# Substitutions in a minibinder against a Nocardia hemerythrin domain-containing protein

The target was a hemerythrin domain-containing protein from Nocardia.

Target sequence: MALFENGTPAGQHMIRQLRAVHHGLRQDLVAIREALDLLTQEVDDRTRIPELIDGLTVADFTWQMRVNCDYYCLAVDRHHLVESDAVLPVMRRRFPAELGEVVDRLHTEHQQIAALASRTRRAGLNLSADPASVAALRQPLTELGDRLLAHLDYEEASLFPYFLRMDTDWHFG

Starting binder sequence: NPGYSIRNSVKLMKEAKENKPKKKAKIMEILKEAEKKGISPDSPEVIAKILKVAEEYKKILKPLRQ

The predicted pose of the binder on its target:
Amino acid sequence: MALFENGTPAGQHMIRQLRAVHHGLRQDLVAIREALDLLTQEVDDRTRIPELIDGLTVADFTWQMRVNCDYYCLAVDRHHLVESDAVLPVMRRRFPAELGEVVDRLHTEHQQIAALASRTRRAGLNLSADPASVAALRQPLTELGDRLLAHLDYEEASLFPYFLRMDTDWHFG
Amino acid sequence: NPGYSIRNSVKLMKEAKENKPKKKAKIMEILKEAEKKGISPDSPEVIAKILKVAEEYKKILKPLRQ
């Protein structure tokens, strides 16, 4: 049930924009987790066929997974930089009593997620045909995904009601 | 890369994995034929045939942007 129809046009626009970005991040997270599972399966299957011949698929999946990790982690970081620089200060200034602690928590979560993204990118750079390298990526990627999904849920629940209370002439900054 | 999509890359990875049994079957046919002819599986001719099959299925993963 959509509740943002009662807000200002500017607030409704911000909700739609954030929902669109968050939807993309959620979809891409599902996809990157699927890619890691596919890589894991290829590494596990390698022993059933001559290693020279089967190793070409593992190398391709390893390369593709590294690209996916870089792309996703950078997209998450860029999104959170925009929020921290352009959205959160305006919301704190407009609703200081209601959102002061919320904005503090969101900033802290952005920093924690950035650290997890950095760990995930480094683990992706270390990917090889060794199953240990795949497991070493799975751990930070799982933690990143779990933290990000909880963060997105909290952010939406906490900020969207206040976006609905923004005036049409309100400008961030 | 503005044309890059994680979701598309995963779709291509799934397609490559789904085609893996056909790749394996073609390679096994090459090895069986070499054995019948008394040709070493390590010979340059046999290796070249196997690599050609592997390259055919590797193309599934190449992102095609025009």
């Amino acid at each position: 049930m959509a509740l943002f129809e009662n807000g200002t046009p500017a607030g409704q626009h911000m909700i739609r924009q954030l929902r669109a970005v968050h939807h993309g991040l959620r979809q891409d997270l599902v996809a990157i987790r699927e890619a890691l599972d596919l890589l894991t399966q290829e590494v596990d299957d390698r022993t059933r066929i001559p290693e020279l011949i089967d190793g070409l698929t593992v190398a391709d999946f390893t390369w593709q997974m590294r690209v996916n990790c870089d792309y996703y982690c950078l997209a998450v970081d860029r999104h959170h930089l925009v929020e921290s620089d352009a959205v959160l200060p305006v919301m704190r200034r407009r609703f200081p009593a209601e959102l002061g602690e919320v904005v503090d928590r969101l900033h802290t979560e952005h920093q924690q997620i950035a650290a997890l993204a950095s760990r995930t990118r480094r683990a992706g750079l270390n990917l090889s045909a060794d199953p240990a390298s795949v497991a070493a990526l799975r751990q930070p990627l799982t933690e990143l995904g779990d933290r990000l999904l909880a963060h997105l849920d909290y952010e939406e629940a906490s900020l969207f009601p206040y976006f609905l209370r923004m005036d049409t002439d309100w400008h961030f900054g | 890369n503005p044309g890059y999509s994680i979701r598309n890359s995963v779709k291509l990875m799934k397609e490559a994995k789904e085609n893996k049994p056909k790749k394996k079957a073609k390679i096994m046919e090459i090895l069986k034929e070499a054995e019948k002819k008394g040709i070493s599986p390590d010979s340059p001719e046999v290796i070249a045939k196997i690599l050609k099959v592997a390259e055919e299925y590797k193309k599934i993963l190449k992102p095609l942007r025009q």

All structures and binding outcomes described here were computed predictions, and none was measured.

## 1. N1D

N1D was predicted to leave binding about the same as in the starting design, which remained the reference. Asn1, at the binder's N-terminus, had only grazed target Tyr71. The mutant could not be placed reliably on the target, so the contacts of the added negative charge were unknown.

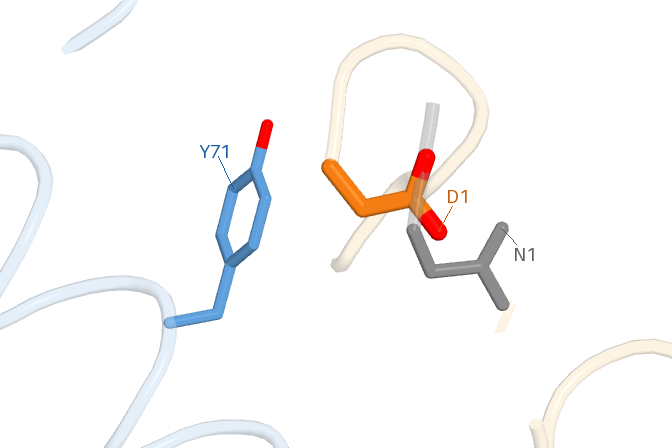
Close-up of N1D near target Tyr71, with the old side chain in gray, the new one in orange and the target in blue. In every panel, a dashed line is a polar contact in that particular model; some don't hold up in repeat predictions, and the text doesn't count them.

## 2. Y4L

The predicted effect of Y4L was neutral, and it was not kept. Binder Tyr4, in the opening loop, had rested against target Val67 and Tyr71 and hydrogen-bonded to Gln64 and Asn68. Leucine has no hydroxyl but might have supplied comparable hydrophobic surface, although the mutant's position was too uncertain to check.

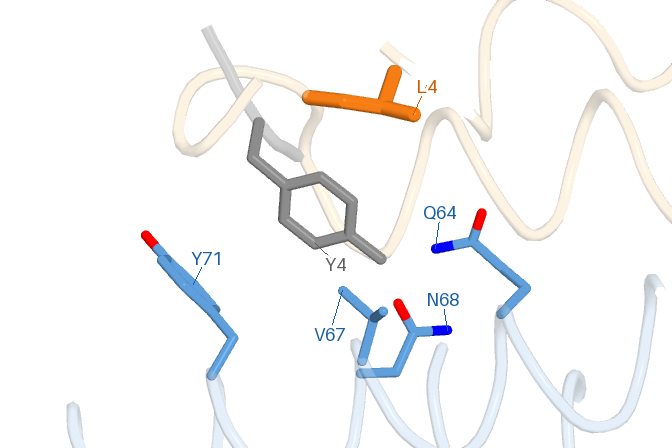
Y4L beside target Gln64, Val67, Asn68 and Tyr71.

## 3. S9K, V10R, M13R, K14F

Together, S9K, V10R, M13R and K14F were expected to hurt binding, and the reference stood. All lay in the binder's first helix. Ser9 had hydrogen-bonded to target Asn68, Val10 had covered target Ala31 and Ala35, Met13 had nestled among target Ala35, Leu38, Phe61 and Gln64, and Lys14 had paired with target Glu34.

Long, charged side chains probably suited this largely hydrophobic surface poorly. No dependable binding arrangement emerged, however, and no single substitution could be blamed.

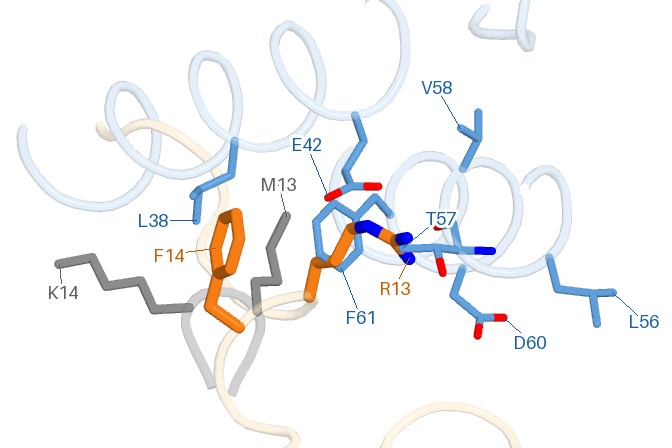
M13R and K14F, with the mutant laid onto the earlier design's pose, near target Leu38, Glu42, Asp60 and Phe61.

## 4. Y4R, I6T, K20R, L51F

The combination of Y4R, I6T, K20R and L51F was predicted to impair binding and was dropped. Binder Ile6, early in the first helix, had sat among target Asp28, Ala31, Ile32, Asn68, Tyr71 and Tyr72. Binder Lys20 had formed salt bridges with target Glu42 and Asp54, while binder Leu51 had no lasting contact.

Making binder positions 4 and 6 more polar may have weakened the packing around target Tyr71, but the mutant's placement was unreliable and the cause stayed open.

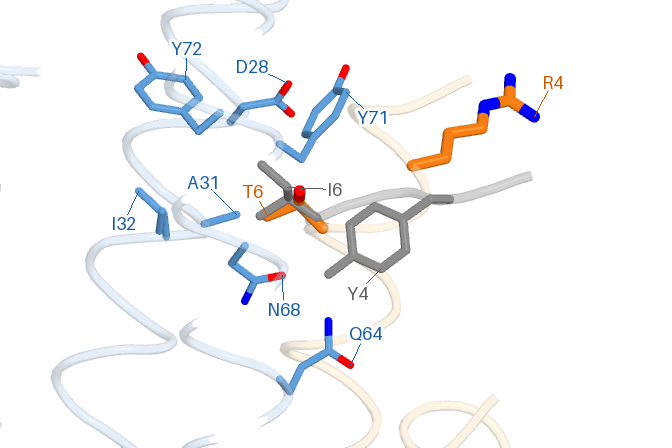
I6T and Y4R with target residues including Ile32, Asn68, Tyr71 and Tyr72.

## 5. N1S

N1S was expected neither to help nor to hurt, so the reference was unchanged. Serine brushed target Tyr71 as lightly as asparagine had, and binder Val10 picked up a contact with target Glu34. With aspartate also neutral, the binder's first residue appeared to contribute little.

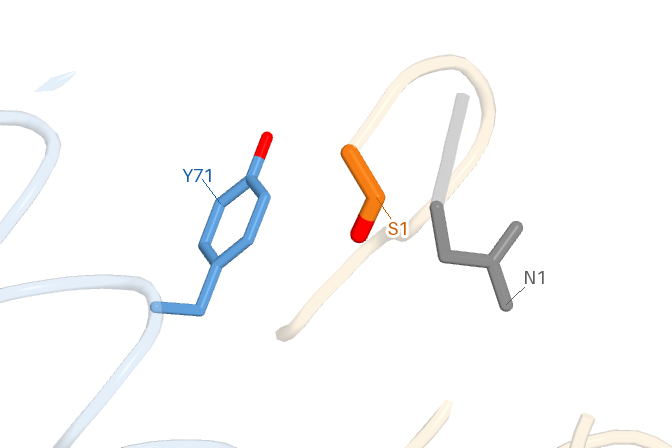
N1S next to target Tyr71.

## 6. L12K

L12K was predicted to improve binding greatly, and this mutant became the reference. Leu12, in the binder's first helix, had made no steady contact, and the lysine only skimmed target Gln64. Nearby, binder Ser9 exchanged its packing against target Gln64 for a hydrogen bond, while binder Tyr4 lost its own bond to that residue. Binder Val10 reached target Glu34, binder Lys20 reached target Ile53, and binder Arg7 lost its salt bridge with target Asp28.

These small shifts did not readily explain so large a gain. A positive charge may have suited the edge of an interface rich in acidic target residues.

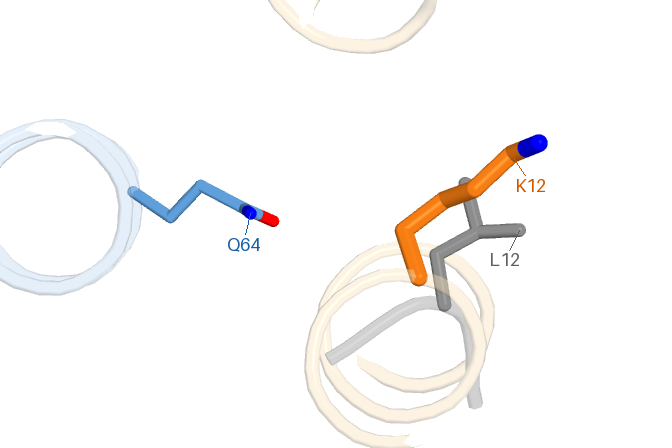
L12K beside target Gln64.

## 7. I6P

The predicted effect of I6P was strongly negative, and the L12K design remained the reference. Proline at binder position 6 still touched target Asp28, Ile32 and Tyr71, but gave up isoleucine's contacts with Ala31, Asn68 and Tyr72. Its compact ring filled less of the site, which was presumably costly in this sequence background.

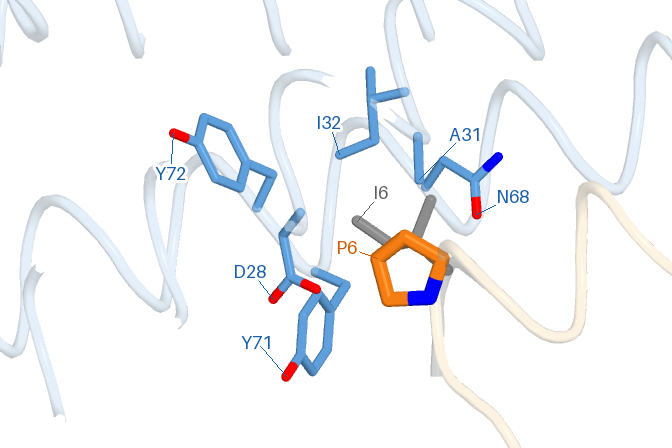
I6P among target Asp28, Ala31, Ile32, Asn68, Tyr71 and Tyr72.

## 8. R7K, A25E, Y57L, P63R

A mutant carrying R7K, A25E, Y57L and P63R was expected to hurt binding and was set aside. Tyr57, in the binder's second helix, had lain against target Ile53 and Leu56 and hydrogen-bonded to Thr57. Leucine kept the packing but could not make the bond. Binder position 7 stayed marginal, and positions 25 and 63 stayed clear of the target.

Elsewhere, binder Lys14 gained target Leu38, while binder Lys23 and Lys58 lost target Ile53 and Leu56, respectively. The missing hydrogen bond was a plausible cause, though it was not isolated.

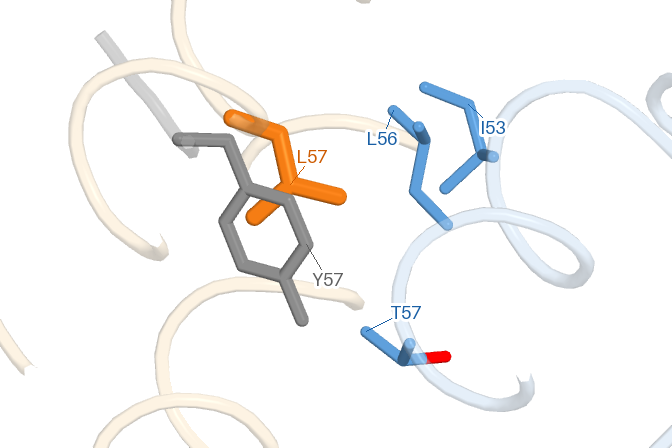
Y57L against target Ile53, Leu56 and Thr57.

## 9. Y4N

Y4N was predicted to impair binding and was not adopted. In the reference, binder Tyr4 had leaned on target Val67 and Tyr71 and hydrogen-bonded to Asn68, whereas asparagine held no stable contact. Since leucine had been tolerated in the starting design, hydrophobic bulk seemed to matter more here than hydrogen bonding.

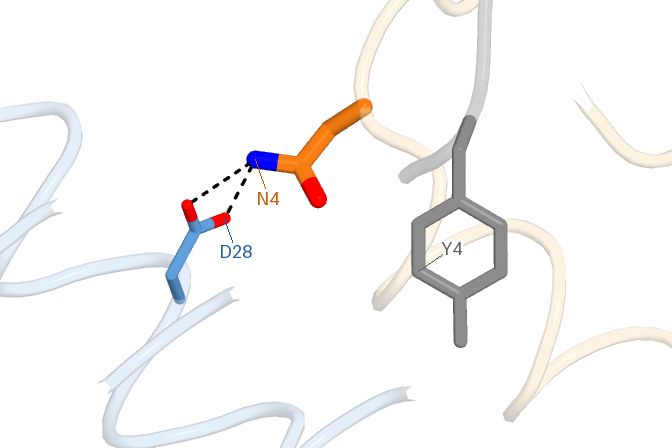
Y4N, with the old binder laid onto the new pose, near target Asp28.

## 10. L61Y

L61Y was expected to hurt binding badly, and the reference was retained. Leu61, in the binder's second helix, had fitted against target Leu56 and Asp60, but tyrosine touched only Leu56. A salt bridge appeared between binder Lys17 and target Glu42 without making up the loss. The longer, rigid aromatic side chain was probably a poor match for the space that leucine had occupied.

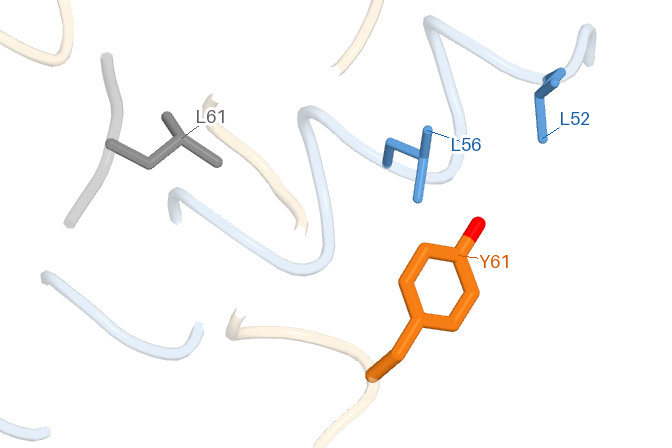
L61Y, with the old binder laid onto the new pose, near target Leu52 and Leu56.

## 11. I6P, K23Y, I47Q, K62E

The joint predicted effect of I6P, K23Y, I47Q and K62E was positive, and all four were carried into the new reference. Binder Pro6 again touched only target Asp28, Ile32 and Tyr71. Binder Tyr23 lay against target Ile53 as lysine had, and binder positions 47 and 62 had no persistent contact before or after.

Because I6P alone had been strongly unfavorable, the other substitutions apparently offset or altered its effect. An aromatic ring could cover target Ile53 better than lysine, but the contacts did not explain the reversal, and no substitution could be credited individually.

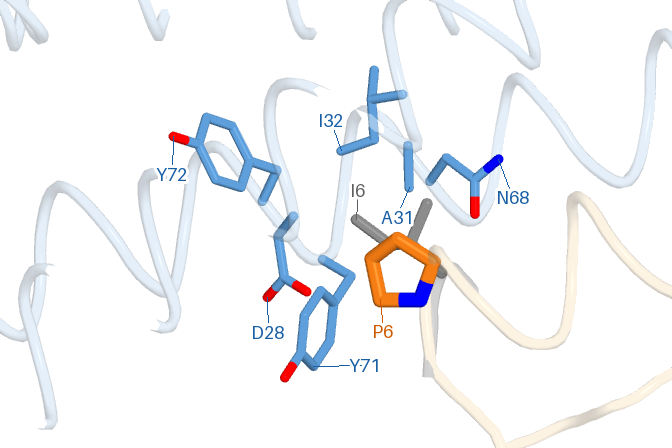
I6P with target Asp28, Ala31, Ile32, Asn68, Tyr71 and Tyr72.

## 12. Y57H

For Y57H, the predicted effect was large and negative, so binder Tyr57 stayed. Histidine kept the contact with target Ile53 but lost both the packing against Leu56 and the hydrogen bond to Thr57. The smaller, more polar ring seemed unable to match tyrosine's combination of a broad hydrophobic face and a far-reaching hydroxyl.

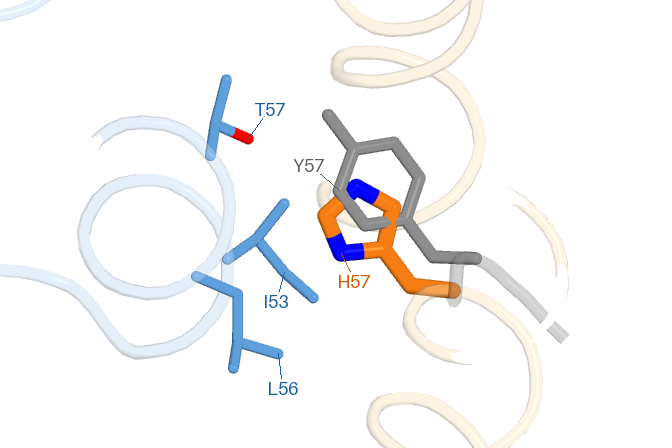
Y57H near target Ile53, Leu56 and Thr57.

## 13. R7Q, A48S, Y57F, P63R

R7Q, A48S, Y57F and P63R were together predicted to impair binding and were discarded. Binder Gln7 engaged the target more than arginine had, hydrogen-bonding to Asp28 and the Gln27 backbone and touching Ala31. Binder Lys14 also gained target Leu38, while binder positions 48 and 63 remained out of contact.

Binder Phe57 preserved the packing on target Ile53 and Leu56 but lacked the hydroxyl for Thr57. Every replacement of binder Tyr57 had lost that bond and fared worse, suggesting that it mattered. However, this mutant and the Y57L mutant also shared P63R and a change at position 7.

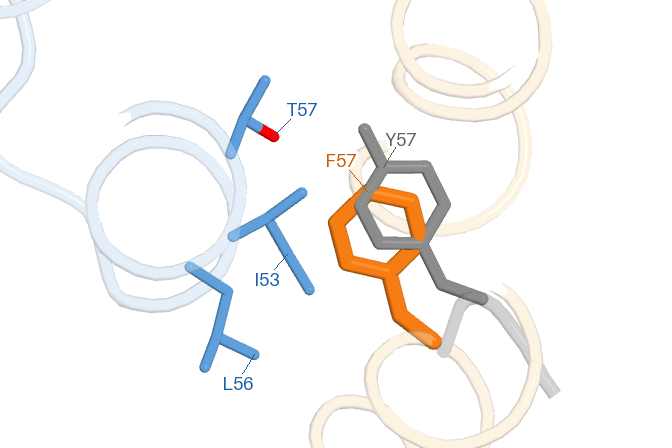
Y57F against target Ile53, Leu56 and Thr57.

## 14. I39L

I39L was predicted to make no real difference and was left out. Position 39 lay in the loop between the binder's helices, where neither residue made steady contact with the target. A swap between similar hydrophobic side chains probably had little to disturb there.

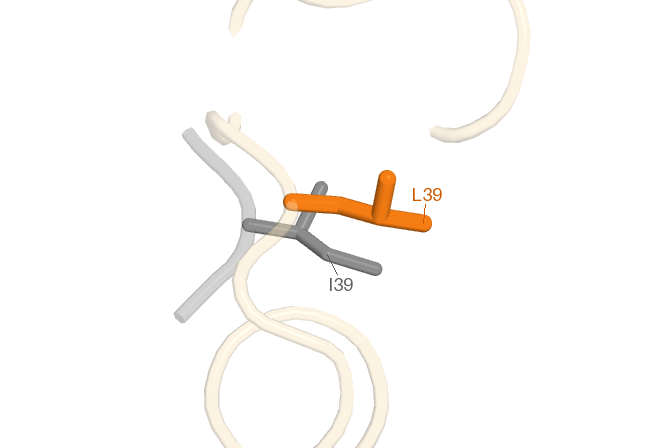
I39L, with no target residue close enough to be drawn.

## 15. R65Q

R65Q was expected to hurt binding, and the reference held. Arg65, in the binder's C-terminal tail, had rested on target Trp63, and glutamine lost that contact. Arginine's length and flat, charged end suit an aromatic ring, which may explain why a shorter, neutral side chain did less well.

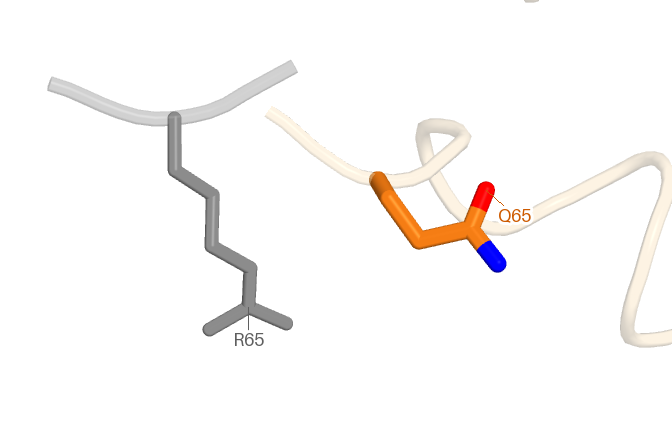
R65Q, with the old binder laid onto the new pose and no target residue close enough to be drawn.

## 16. V10A

The predicted effect of V10A was negligible, and valine was kept. Binder Val10 had touched target Ala31, Glu34 and Ala35, while alanine reached only Ala31. Binder Arg7 settled against target Gln27 and Ala31, and binder Lys17 traded its hydrogen bond to target Gln41 for a salt bridge with Glu42. These adjustments may have compensated for the smaller side chain.

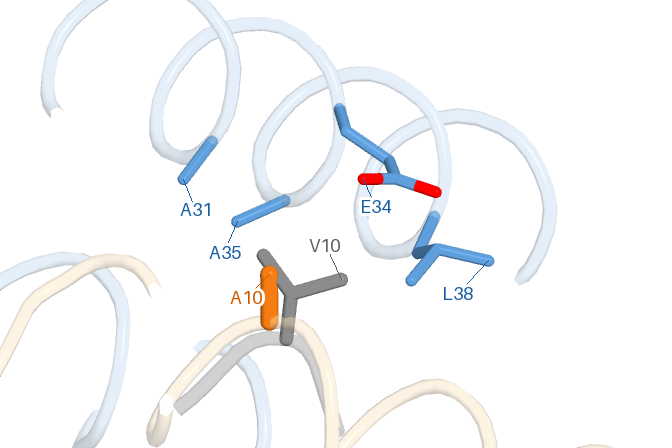
V10A near target Ala31, Glu34, Ala35 and Leu38.

## 17. K14L

With K14L, predicted binding was essentially unchanged, and so was the reference. Binder Lys14 had formed a salt bridge with target Glu34, whereas leucine lay against target Leu38. The position apparently could use either neighbor, with hydrophobic contact roughly replacing the charge pair.

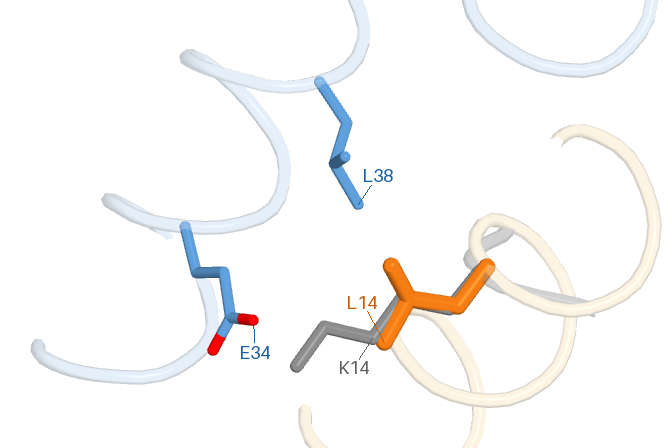
K14L beside target Glu34 and Leu38.

## 18. I27A

I27A was predicted to impair binding and was not kept. Ile27, in the binder's first helix, had covered target Ile53, but alanine touched target Pro50 instead. Binder Tyr23 also lost target Ile53, and binder Lys58 lost target Leu56, while binder Lys24 gained a hydrogen bond to target Thr47 and contact with Pro50. Shortening the side chain seemed to have loosened the hydrophobic cluster around target Ile53.

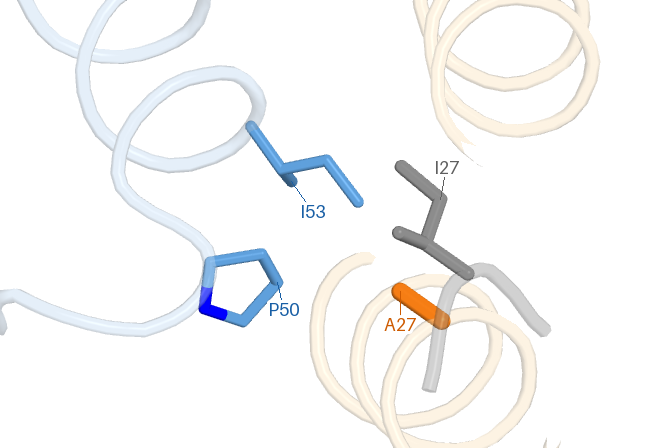
I27A near target Pro50 and Ile53.

## 19. K12A

The predicted effect of K12A was negative, so the binder kept Lys12. Both side chains made only glancing contact with target Gln64, leaving the difference unexplained by direct contacts. Lysine had now outperformed both leucine and alanine, which suggested that its charge or long polar side chain was useful, beyond the simple removal of leucine.

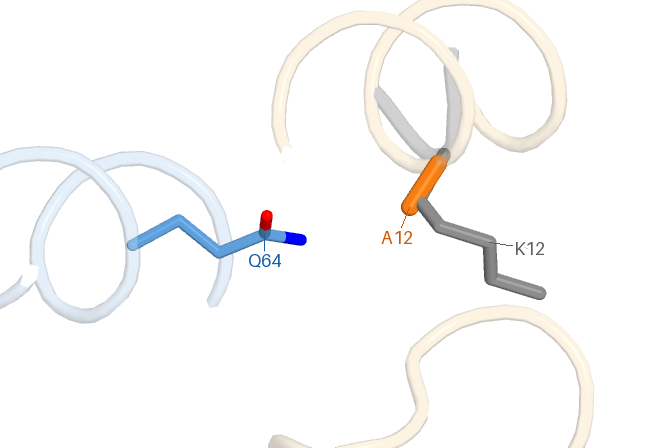
K12A beside target Gln64.

## The best design and what the target wants

The best design was the mutant from trial 11, which combined L12K with I6P, K23Y, I47Q and K62E. It was predicted to bind far better than the starting design, with a confidently modelled interface.

Final binder sequence: NPGYSPRNSVKKMKEAKENKPKYKAKIMEILKEAEKKGISPDSPEVQAKILKVAEEYKKILEPLRQ

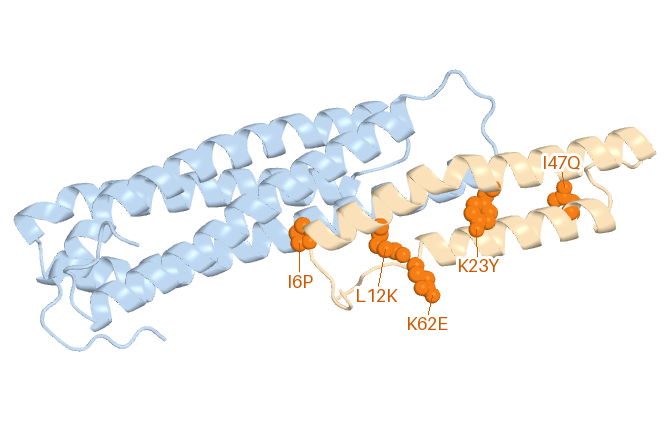
The whole final complex, with the target in pale blue, the binder in pale orange and the side chains that differ from the start as orange spheres.

The predictions favored close hydrophobic cover of target Ile53 and Leu56, supplied by binder Tyr23, Ile27, Tyr57 and Leu61. Position 57 did best as tyrosine, which also hydrogen-bonded to target Thr57. Position 27 needed more bulk than alanine, and position 61 preferred leucine to tyrosine.

Along the rest of the interface, the models favored a sizable hydrophobic residue at binder position 4 against target Val67 and Tyr71, lysine at position 12, and arginine at position 65 against target Trp63. Binder Met13 and Ala16 covered target Phe61, binder Ser9 bonded to target Gln64 and Asn68, and binder Lys20 and Lys24 paired with acidic target residues, although none of these was tested alone. Binder positions 1, 10, 14 and 39 tolerated the single substitutions tried.

The predictions argued against crowding long, charged side chains onto binder positions 9, 10 and 13, and against small or more polar replacements at positions 4, 27 and 57. Proline at position 6 was favored only together with K23Y, I47Q and K62E, and was strongly disfavored on its own.